Reading a Nanobody Interface One Mutation at a Time

The target here is an ACT domain-containing protein from a Nitrospiraceae bacterium, and the sequence shown may be just one domain of it. ACT domains are small folds that often serve regulatory roles, commonly by binding amino acids or other small molecules. The binder is a nanobody, the single-domain antibody fragment whose three loops, CDR1 to CDR3, usually do most of the gripping.

Every structure and every verdict on binding below was computed; nothing was measured at the bench.

Target sequence: MVVASGYIEVNGRHNVGKILNELKIRSIGIDDISEDRIMFLMERENIDVIKSEIGLLKSIGDVRNVHLTYYSNEER

The site combines an oily surface with charged spots. On the target, L20, L23 and K24 sit in helices; V3, the run from G29 to S34, and L41, M42 and E43 lie in strands; S27, I28, E74 and R76 are in loops.

Starting nanobody: QVQLVESGGGLVQPGRSLRLSCAASGYDISLFRLAWYRQAPGKQRELVASITAFGRTNYADSVKGRFTISRDNGKNTVYLQMNSLKPEDTAVYYCNVGRTAYWGQGTQVTVSS

Here is the predicted structure of the unmutated complex.
Amino acid sequence: MVVASGYIEVNGRHNVGKILNELKIRSIGIDDISEDRIMFLMERENIDVIKSEIGLLKSIGDVRNVHLTYYSNEER
Amino acid sequence: QVQLVESGGGLVQPGRSLRLSCAASGYDISLFRLAWYRQAPGKQRELVASITAFGRTNYADSVKGRFTISRDNGKNTVYLQMNSLKPEDTAVYYCNVGRTAYWGQGTQVTVSS
């Protein structure tokens, strides 16, 4: 298991709800919402899956950018 | 509209226990980070306990071993079990979803003989 965190920059604060729904469909955790940014948390089998999902998130309409801030193997 | 309702606060004697509940309505909180904060008079609000969407917990040093945060996503609810209460635990306790996103109104806990 790998745990990764990052944030999504959303085009317009009014679109945050739509992007939250996309995160729920993909079982992505939400650590914080501040203005037009969503801080997310993922738990996946390996980093390659995480990178693939980051790529998919970047392709969602009204997502301006997606940043991975850190990841590590989950011990607990 | 998200509404958070805390319950379970009150006046208790030192050494006793309380269980706080926070039920959310209007939105599914199962994928959010959940937390309990507290604020004593004249002090800044401080994190007491948090739990991630995936069940990992974190505690303030002052409550480790005495308090337990848990979540029941089926009831859209977060709990704080507070054991071995001390006068220093006296505060208003706030339920929090998503760090800065949603806050409850607070429930008073008073530990006094």

Residues are numbered sequentially along each chain, not by an antibody scheme. In the starting model, CDR1 ran along the target's I30: binder L31 and R33 each made a backbone-to-backbone hydrogen bond with it, while F32 lay against I30 and I33. In CDR2, F54 covered G29, L41, M42 and E43, T52 touched L41, and R56 formed salt bridges with E43 and E74. In CDR3, T100 hydrogen-bonded to D32 and to the backbone of I33, R99 lay against D32, and A101 met I33. Each round changed the working design, which moved forward only when a variant was predicted to improve on it.

The first round tested Y27F/F54M/R56Y, one change in CDR1 and two in CDR2. After these mutations, the predicted affinity for the target was far lower, so the starting nanobody remained the working design. Y27 had made only slight contact with L20 and N21, and F27 made none that lasted. M54 kept L41, M42 and E43 but lost G29, while its backbone gained a hydrogen bond to R76. Y56 replaced two salt bridges with one hydrogen bond to E43, plus contact with V3 and R76. Losing the arginine's positive charge beside two acidic residues probably hurt, but the three changes can't be separated.

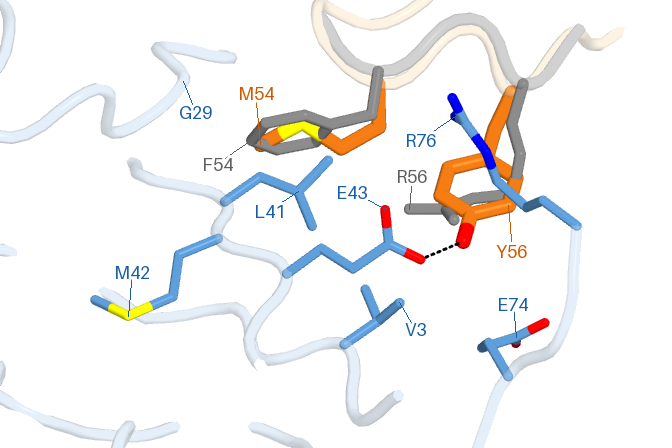
Close-up of F54M and R56Y near target residues V3, G29, L41, M42, E43, E74 and R76, with old side chains in gray, new ones in orange and the target's in blue. Only one of the repeated predictions is pictured each time, with dashes for its possible hydrogen bonds; the description keeps to bonds found in a majority of the models.

Next came R33P in CDR1. Its interface score against the target pointed to a much weaker binder than the working design, which stayed unchanged. R33 had paired backbone to backbone with I30 and rested against D31. The model of P33 was too uncertain to read its contacts. Proline's ring restricts the backbone, which may suit it poorly to a position that works partly through its backbone.

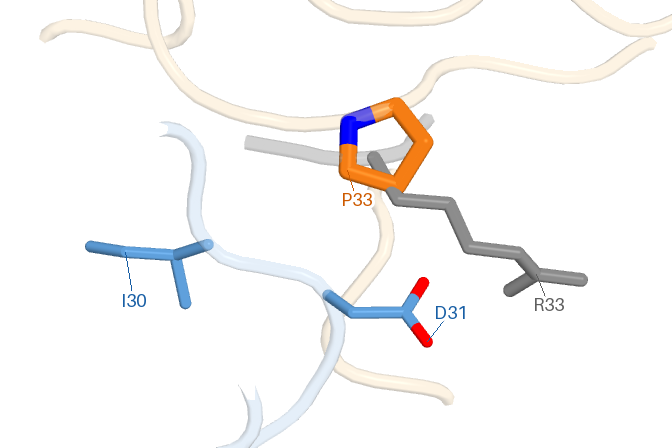
Close-up of R33P beside target residues I30 and D31.

The third round moved to CDR3 with G98M. This variant was thought to leave the binder far less able to bind the target, and the working design stood. Glycine 98 had only brushed D31, D32 and I33; M98 settled firmly against I33. Nearby, however, T100 lost both of its hydrogen bonds to D32 and its packing there. The larger side chain may have disturbed its neighbor, so that one new oily contact came at the cost of a polar cluster.

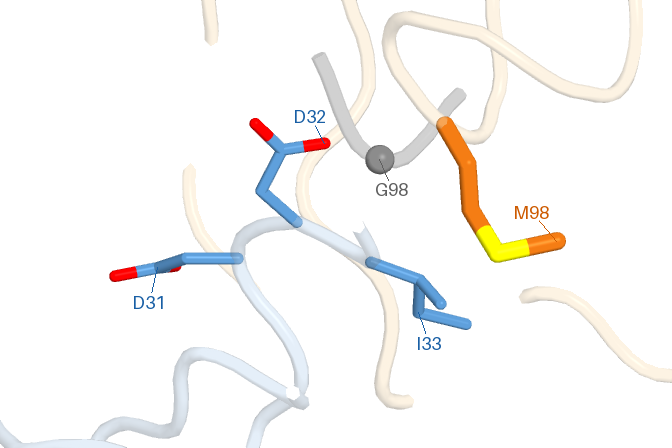
Close-up of G98M beside target residues D31, D32 and I33.

Y27F/R56L/G98S was assessed next, touching all three loops. The model had the binder falling far short of the working design, which was kept. F27 again had no steady partner. L56 lost both salt bridges, to E43 and E74, and found nothing to replace them, as expected of an uncharged side chain. S98 gained contact with D32, but F32 lost I33 and T100 lost its packing on D32. Which change did the most damage can't be told from this combination.

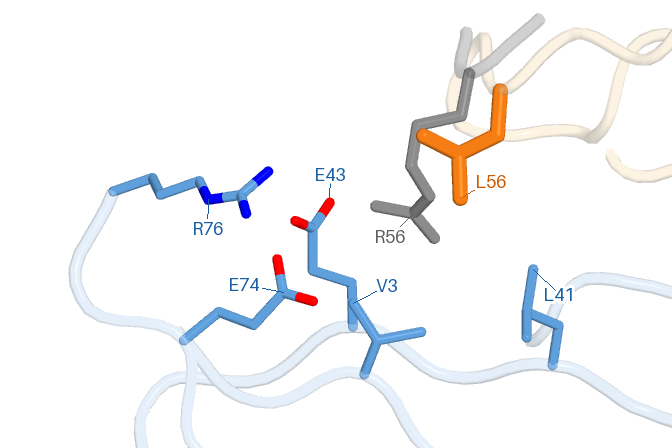
Close-up of R56L near target residues V3, L41, E43, E74 and R76.

F54N was a single change in CDR2. It was predicted to make a much poorer binder than the working design, so nothing was carried forward. F54 had spread over G29, L41, M42 and E43; N54 kept only a hydrogen bond to E43. Y27 picked up L20 and L31 picked up I30, yet these gains evidently didn't compensate. The small, polar asparagine probably can't replace the oily cover that phenylalanine gave L41 and M42.

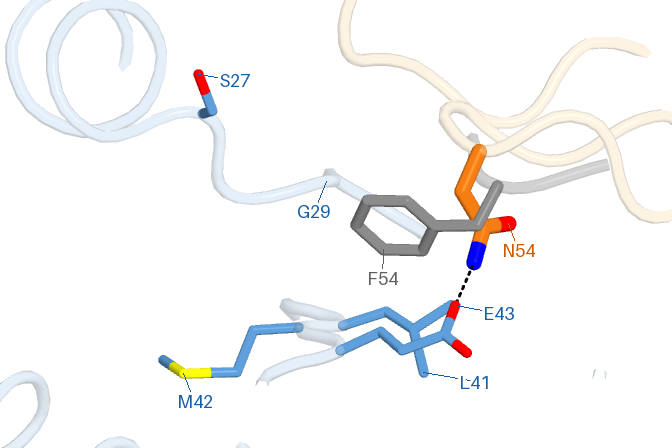
Close-up of F54N near target residues S27, G29, L41, M42 and E43.

D28W/F32I/A101L put three larger or reshaped oily residues into CDR1 and CDR3. With them, predicted affinity was far lower, and the working design didn't change. D28 had sat loosely near K24; W28 made a backbone hydrogen bond to it. I32 kept I30 but lost I33, and L101 still touched I33, as alanine had. A53 gained G29, while T100 lost its packing on D32. One plausible cost is the loss of aspartate's negative charge near the positive K24, though the trio can't be untangled.

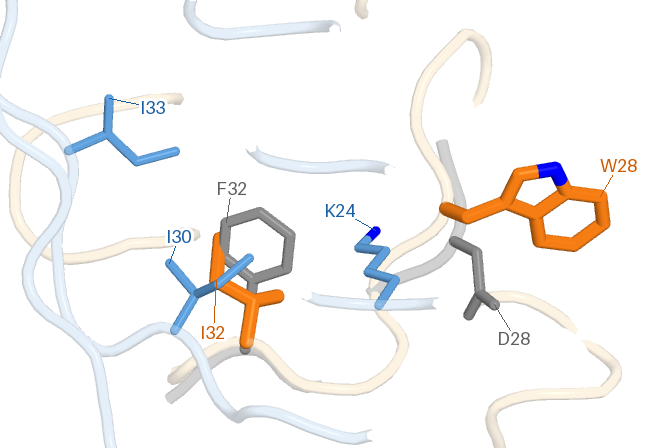
Close-up of F32I and D28W beside target residues K24, I30 and I33.

Position 54 came up again with F54K. The computed interface score was likely far worse than that of the working design, which still carried F54. No reliable contacts could be read for K54, so the model doesn't show what took the place of the phenylalanine's broad contact. A charged lysine is a doubtful match for L41 and M42, and having acidic E43 nearby wasn't enough to rescue it in the prediction.

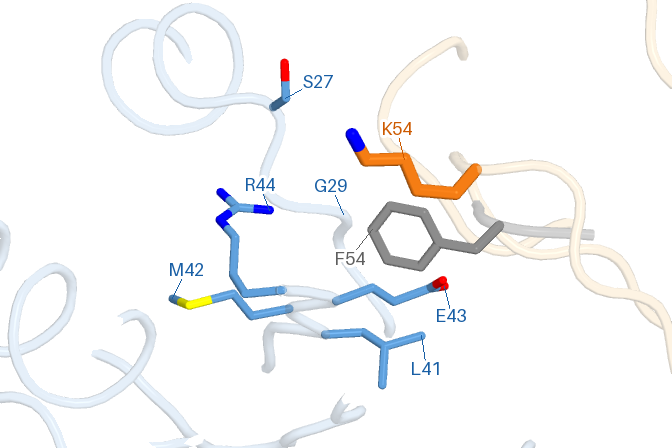
Close-up of F54K near target residues S27, G29, L41, M42, E43 and R44.

G98L then tried another oily side chain in CDR3. The variant was thought to leave the binder less able to bind the target, a clear drop though not among the largest, and it wasn't adopted. L98 made firm contact with I30 and I33. In exchange, F32 lost I33, and T100 lost its backbone hydrogen bond to D32 and its packing there. As with methionine, added bulk may have gained oily contact while unsettling the neighbors.

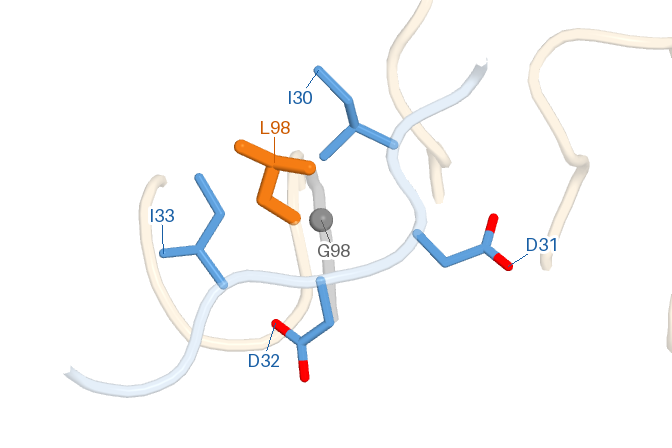
Close-up of G98L beside target residues I30, D31, D32 and I33.

The next mutation was T100I, also in CDR3. On the computed interface, the binder fell well behind the working design, so T100 stayed. Threonine had hydrogen-bonded to D32 through its backbone and again through its side chain, and had also bonded to the backbone of I33. I100 kept only packing against I33. Isoleucine has no polar group on its side chain, so it can't supply the side-chain hydrogen bonds that threonine made.

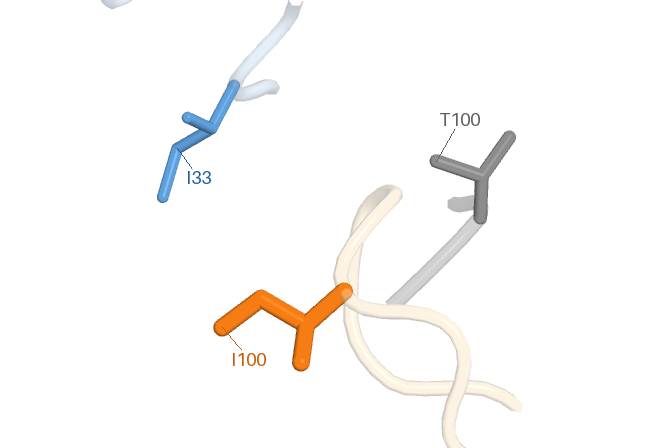
Close-up of T100I beside target residue I33, with the old binder laid onto the new pose.

T100Y tested a larger side chain that does carry a hydroxyl. It was likely a far poorer binder than the working design, and it went no further. Y100 had only a faint touch on D32, with all of threonine's hydrogen bonds gone. A hydroxyl alone, then, didn't preserve the contacts; the size of tyrosine's ring is a likely obstacle.

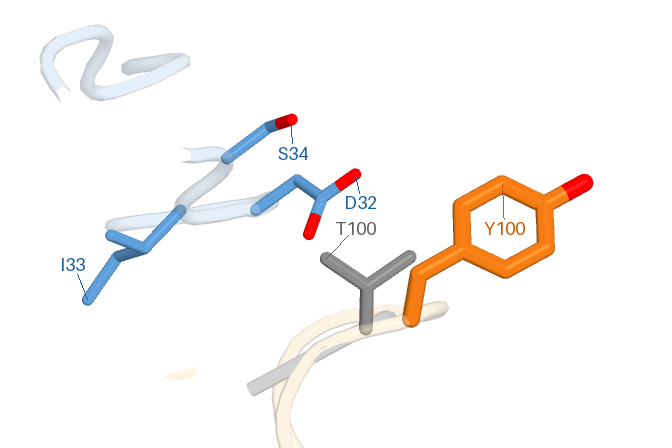
Close-up of T100Y beside target residues D32, I33 and S34.

T52Y enlarged a CDR2 residue that touched L41. After the change, predicted affinity was lower, by a clear but not extreme margin, and T52 was kept. Y52 still lay against L41. Elsewhere, Y27 gained L20 and R99 gained a salt bridge with D31, while R56 lost its salt bridge with E43 and T100 lost its hydrogen bond to the backbone of I33. With gains and losses on both sides, the contacts alone don't settle why the score fell.

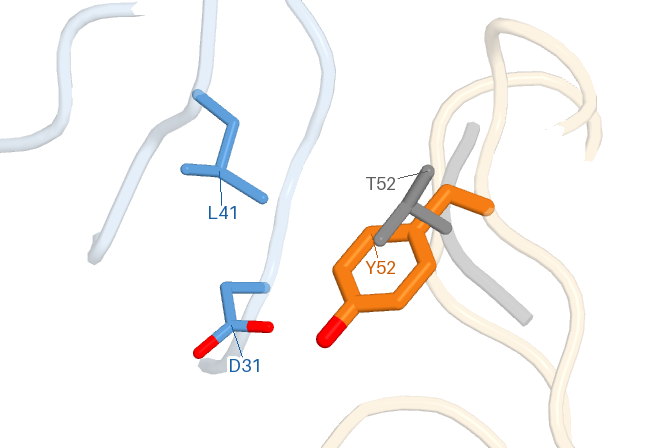
Close-up of T52Y beside target residues D31 and L41.

T100L brought another oily residue to position 100. Its interface score was likely much worse than that of the working design, which kept its threonine. L100 held on to the backbone hydrogen bond to D32 and found S34, but the side chain's hydrogen bonds disappeared, and R56 lost its salt bridge with E74. Leucine, like isoleucine, has no polar side-chain group to offer D32, which probably counted against it.

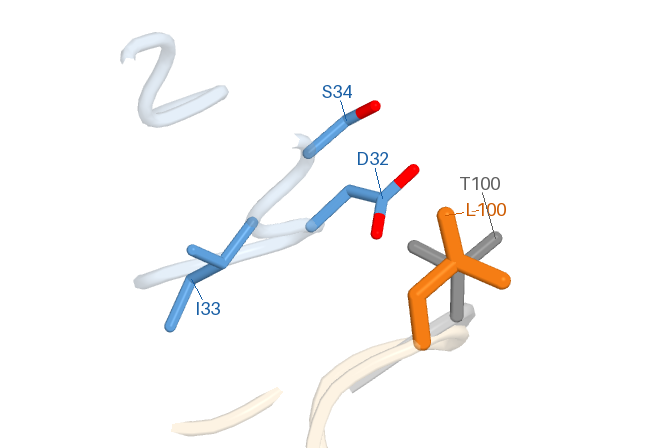
Close-up of T100L beside target residues D32, I33 and S34.

At the next CDR3 position, A101W swapped a very small side chain for a very large one. The variant was thought to leave the binder better able to bind the target, a plain gain, and W101 joined the working design. A101 had touched only I33; W101 kept that contact and added L20. Tryptophan's broad aromatic surface probably suits this pair of oily residues.

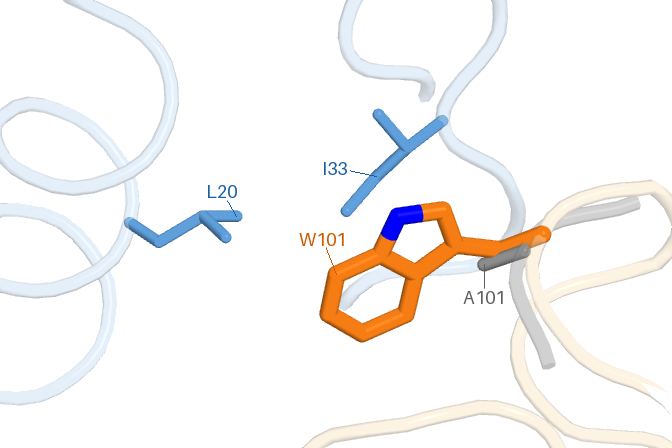
Close-up of A101W beside target residues L20 and I33.

W101R followed at the same position. By computed score, the binder did far worse than the working design, so W101 stayed. R101 still rested against I33 but lost L20. A charged arginine is probably a weaker partner for oily L20 than tryptophan is.

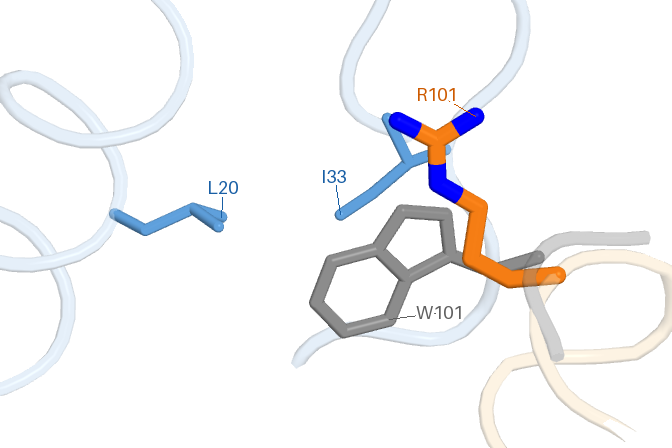
Close-up of W101R beside target residues L20 and I33.

L31M moved to the CDR1 residue near K24. It was likely a better binder than the working design, by a plain margin, and was carried forward alongside W101. M31 kept L31's contacts with K24 and S27 and its backbone pairing with I30, then added I28, while neighboring F32 gained L20. Methionine's long, flexible side chain may simply reach a little more of this surface.

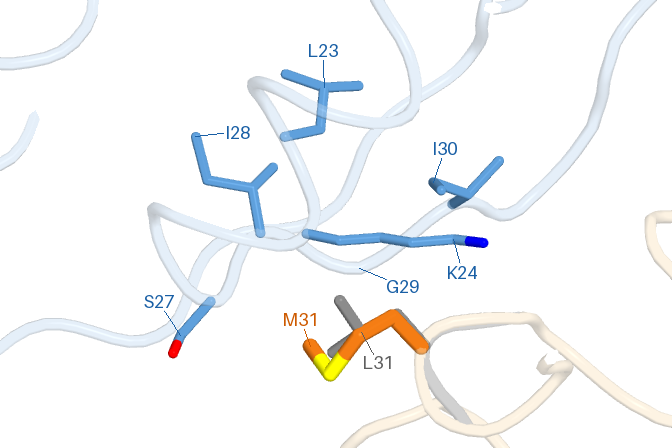
Close-up of L31M near target residues L23, K24, S27, I28, G29 and I30.

M31N/G98A/T100S changed CDR1 and CDR3 together. With all three, predicted affinity for the target was higher, again a plain gain, and the set was adopted. N31 gave up packing on S27 and I28 but hydrogen-bonded to the backbone of I28, keeping K24 and the pairing with I30. A98 made firm contact with D32 and I33. S100 kept both hydrogen bonds to D32 but lost the one to I33's backbone, and F32 lost L20. Asparagine's polar side chain offers a plausible reason for part of the gain, but the three weren't tested separately.

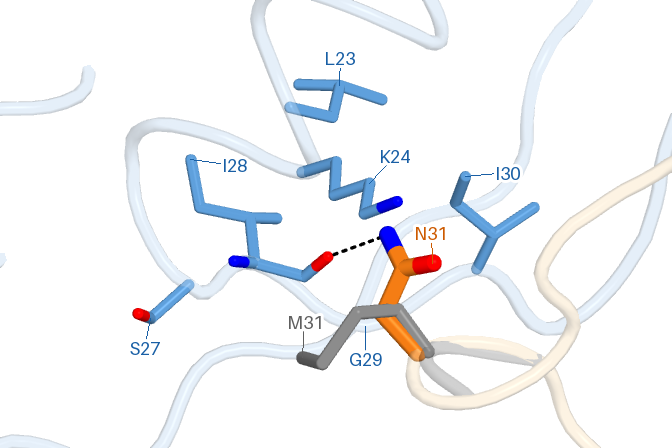
Close-up of M31N near target residues L23, K24, S27, I28, G29 and I30.

That last variant is the best design overall, predicted to bind far better than the starting nanobody. It carries L31N, G98A, T100S and A101W.

Final nanobody: QVQLVESGGGLVQPGRSLRLSCAASGYDISNFRLAWYRQAPGKQRELVASITAFGRTNYADSVKGRFTISRDNGKNTVYLQMNSLKPEDTAVYYCNVARSWYWGQGTQVTVSS

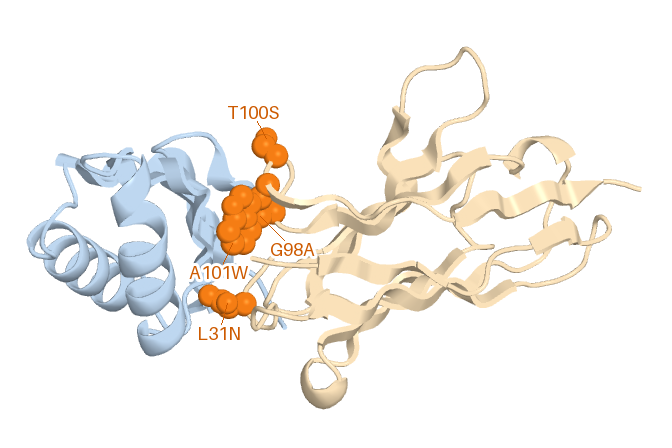
The whole final complex, with the target in pale blue, the binder in pale orange and the side chains that differ from the start as orange spheres.

The predictions favor a binder that matches this site's oily and charged parts separately. At position 54, a broad aromatic side chain suits G29, L41 and M42; asparagine and lysine each scored far worse alone, and methionine did so in company. At 101, tryptophan spanning L20 and I33 was favored over both alanine and arginine.

Around the acidic residues, positive charge looks useful. R56 bridges E43 and E74, and both variants that removed it did far worse, though always alongside other changes. In the final model R99 also bridges D32, and D28 offers K24 the opposite charge. Position 100 seems to want a small side chain with a hydroxyl: threonine and serine both held D32, while isoleucine, leucine and tyrosine fared far worse.

Position 31 has more latitude, since methionine improved on leucine and asparagine appeared in the best set, all three keeping the backbone pairing with I30. R33 shares that pairing, and proline there is best avoided. At 98, the predictions warn against large oily side chains; alanine was accepted, but only as part of a group. T52 is best left small, on the evidence of a single tyrosine swap. The broader lesson is to count what the neighbors lose as well as what a new side chain gains.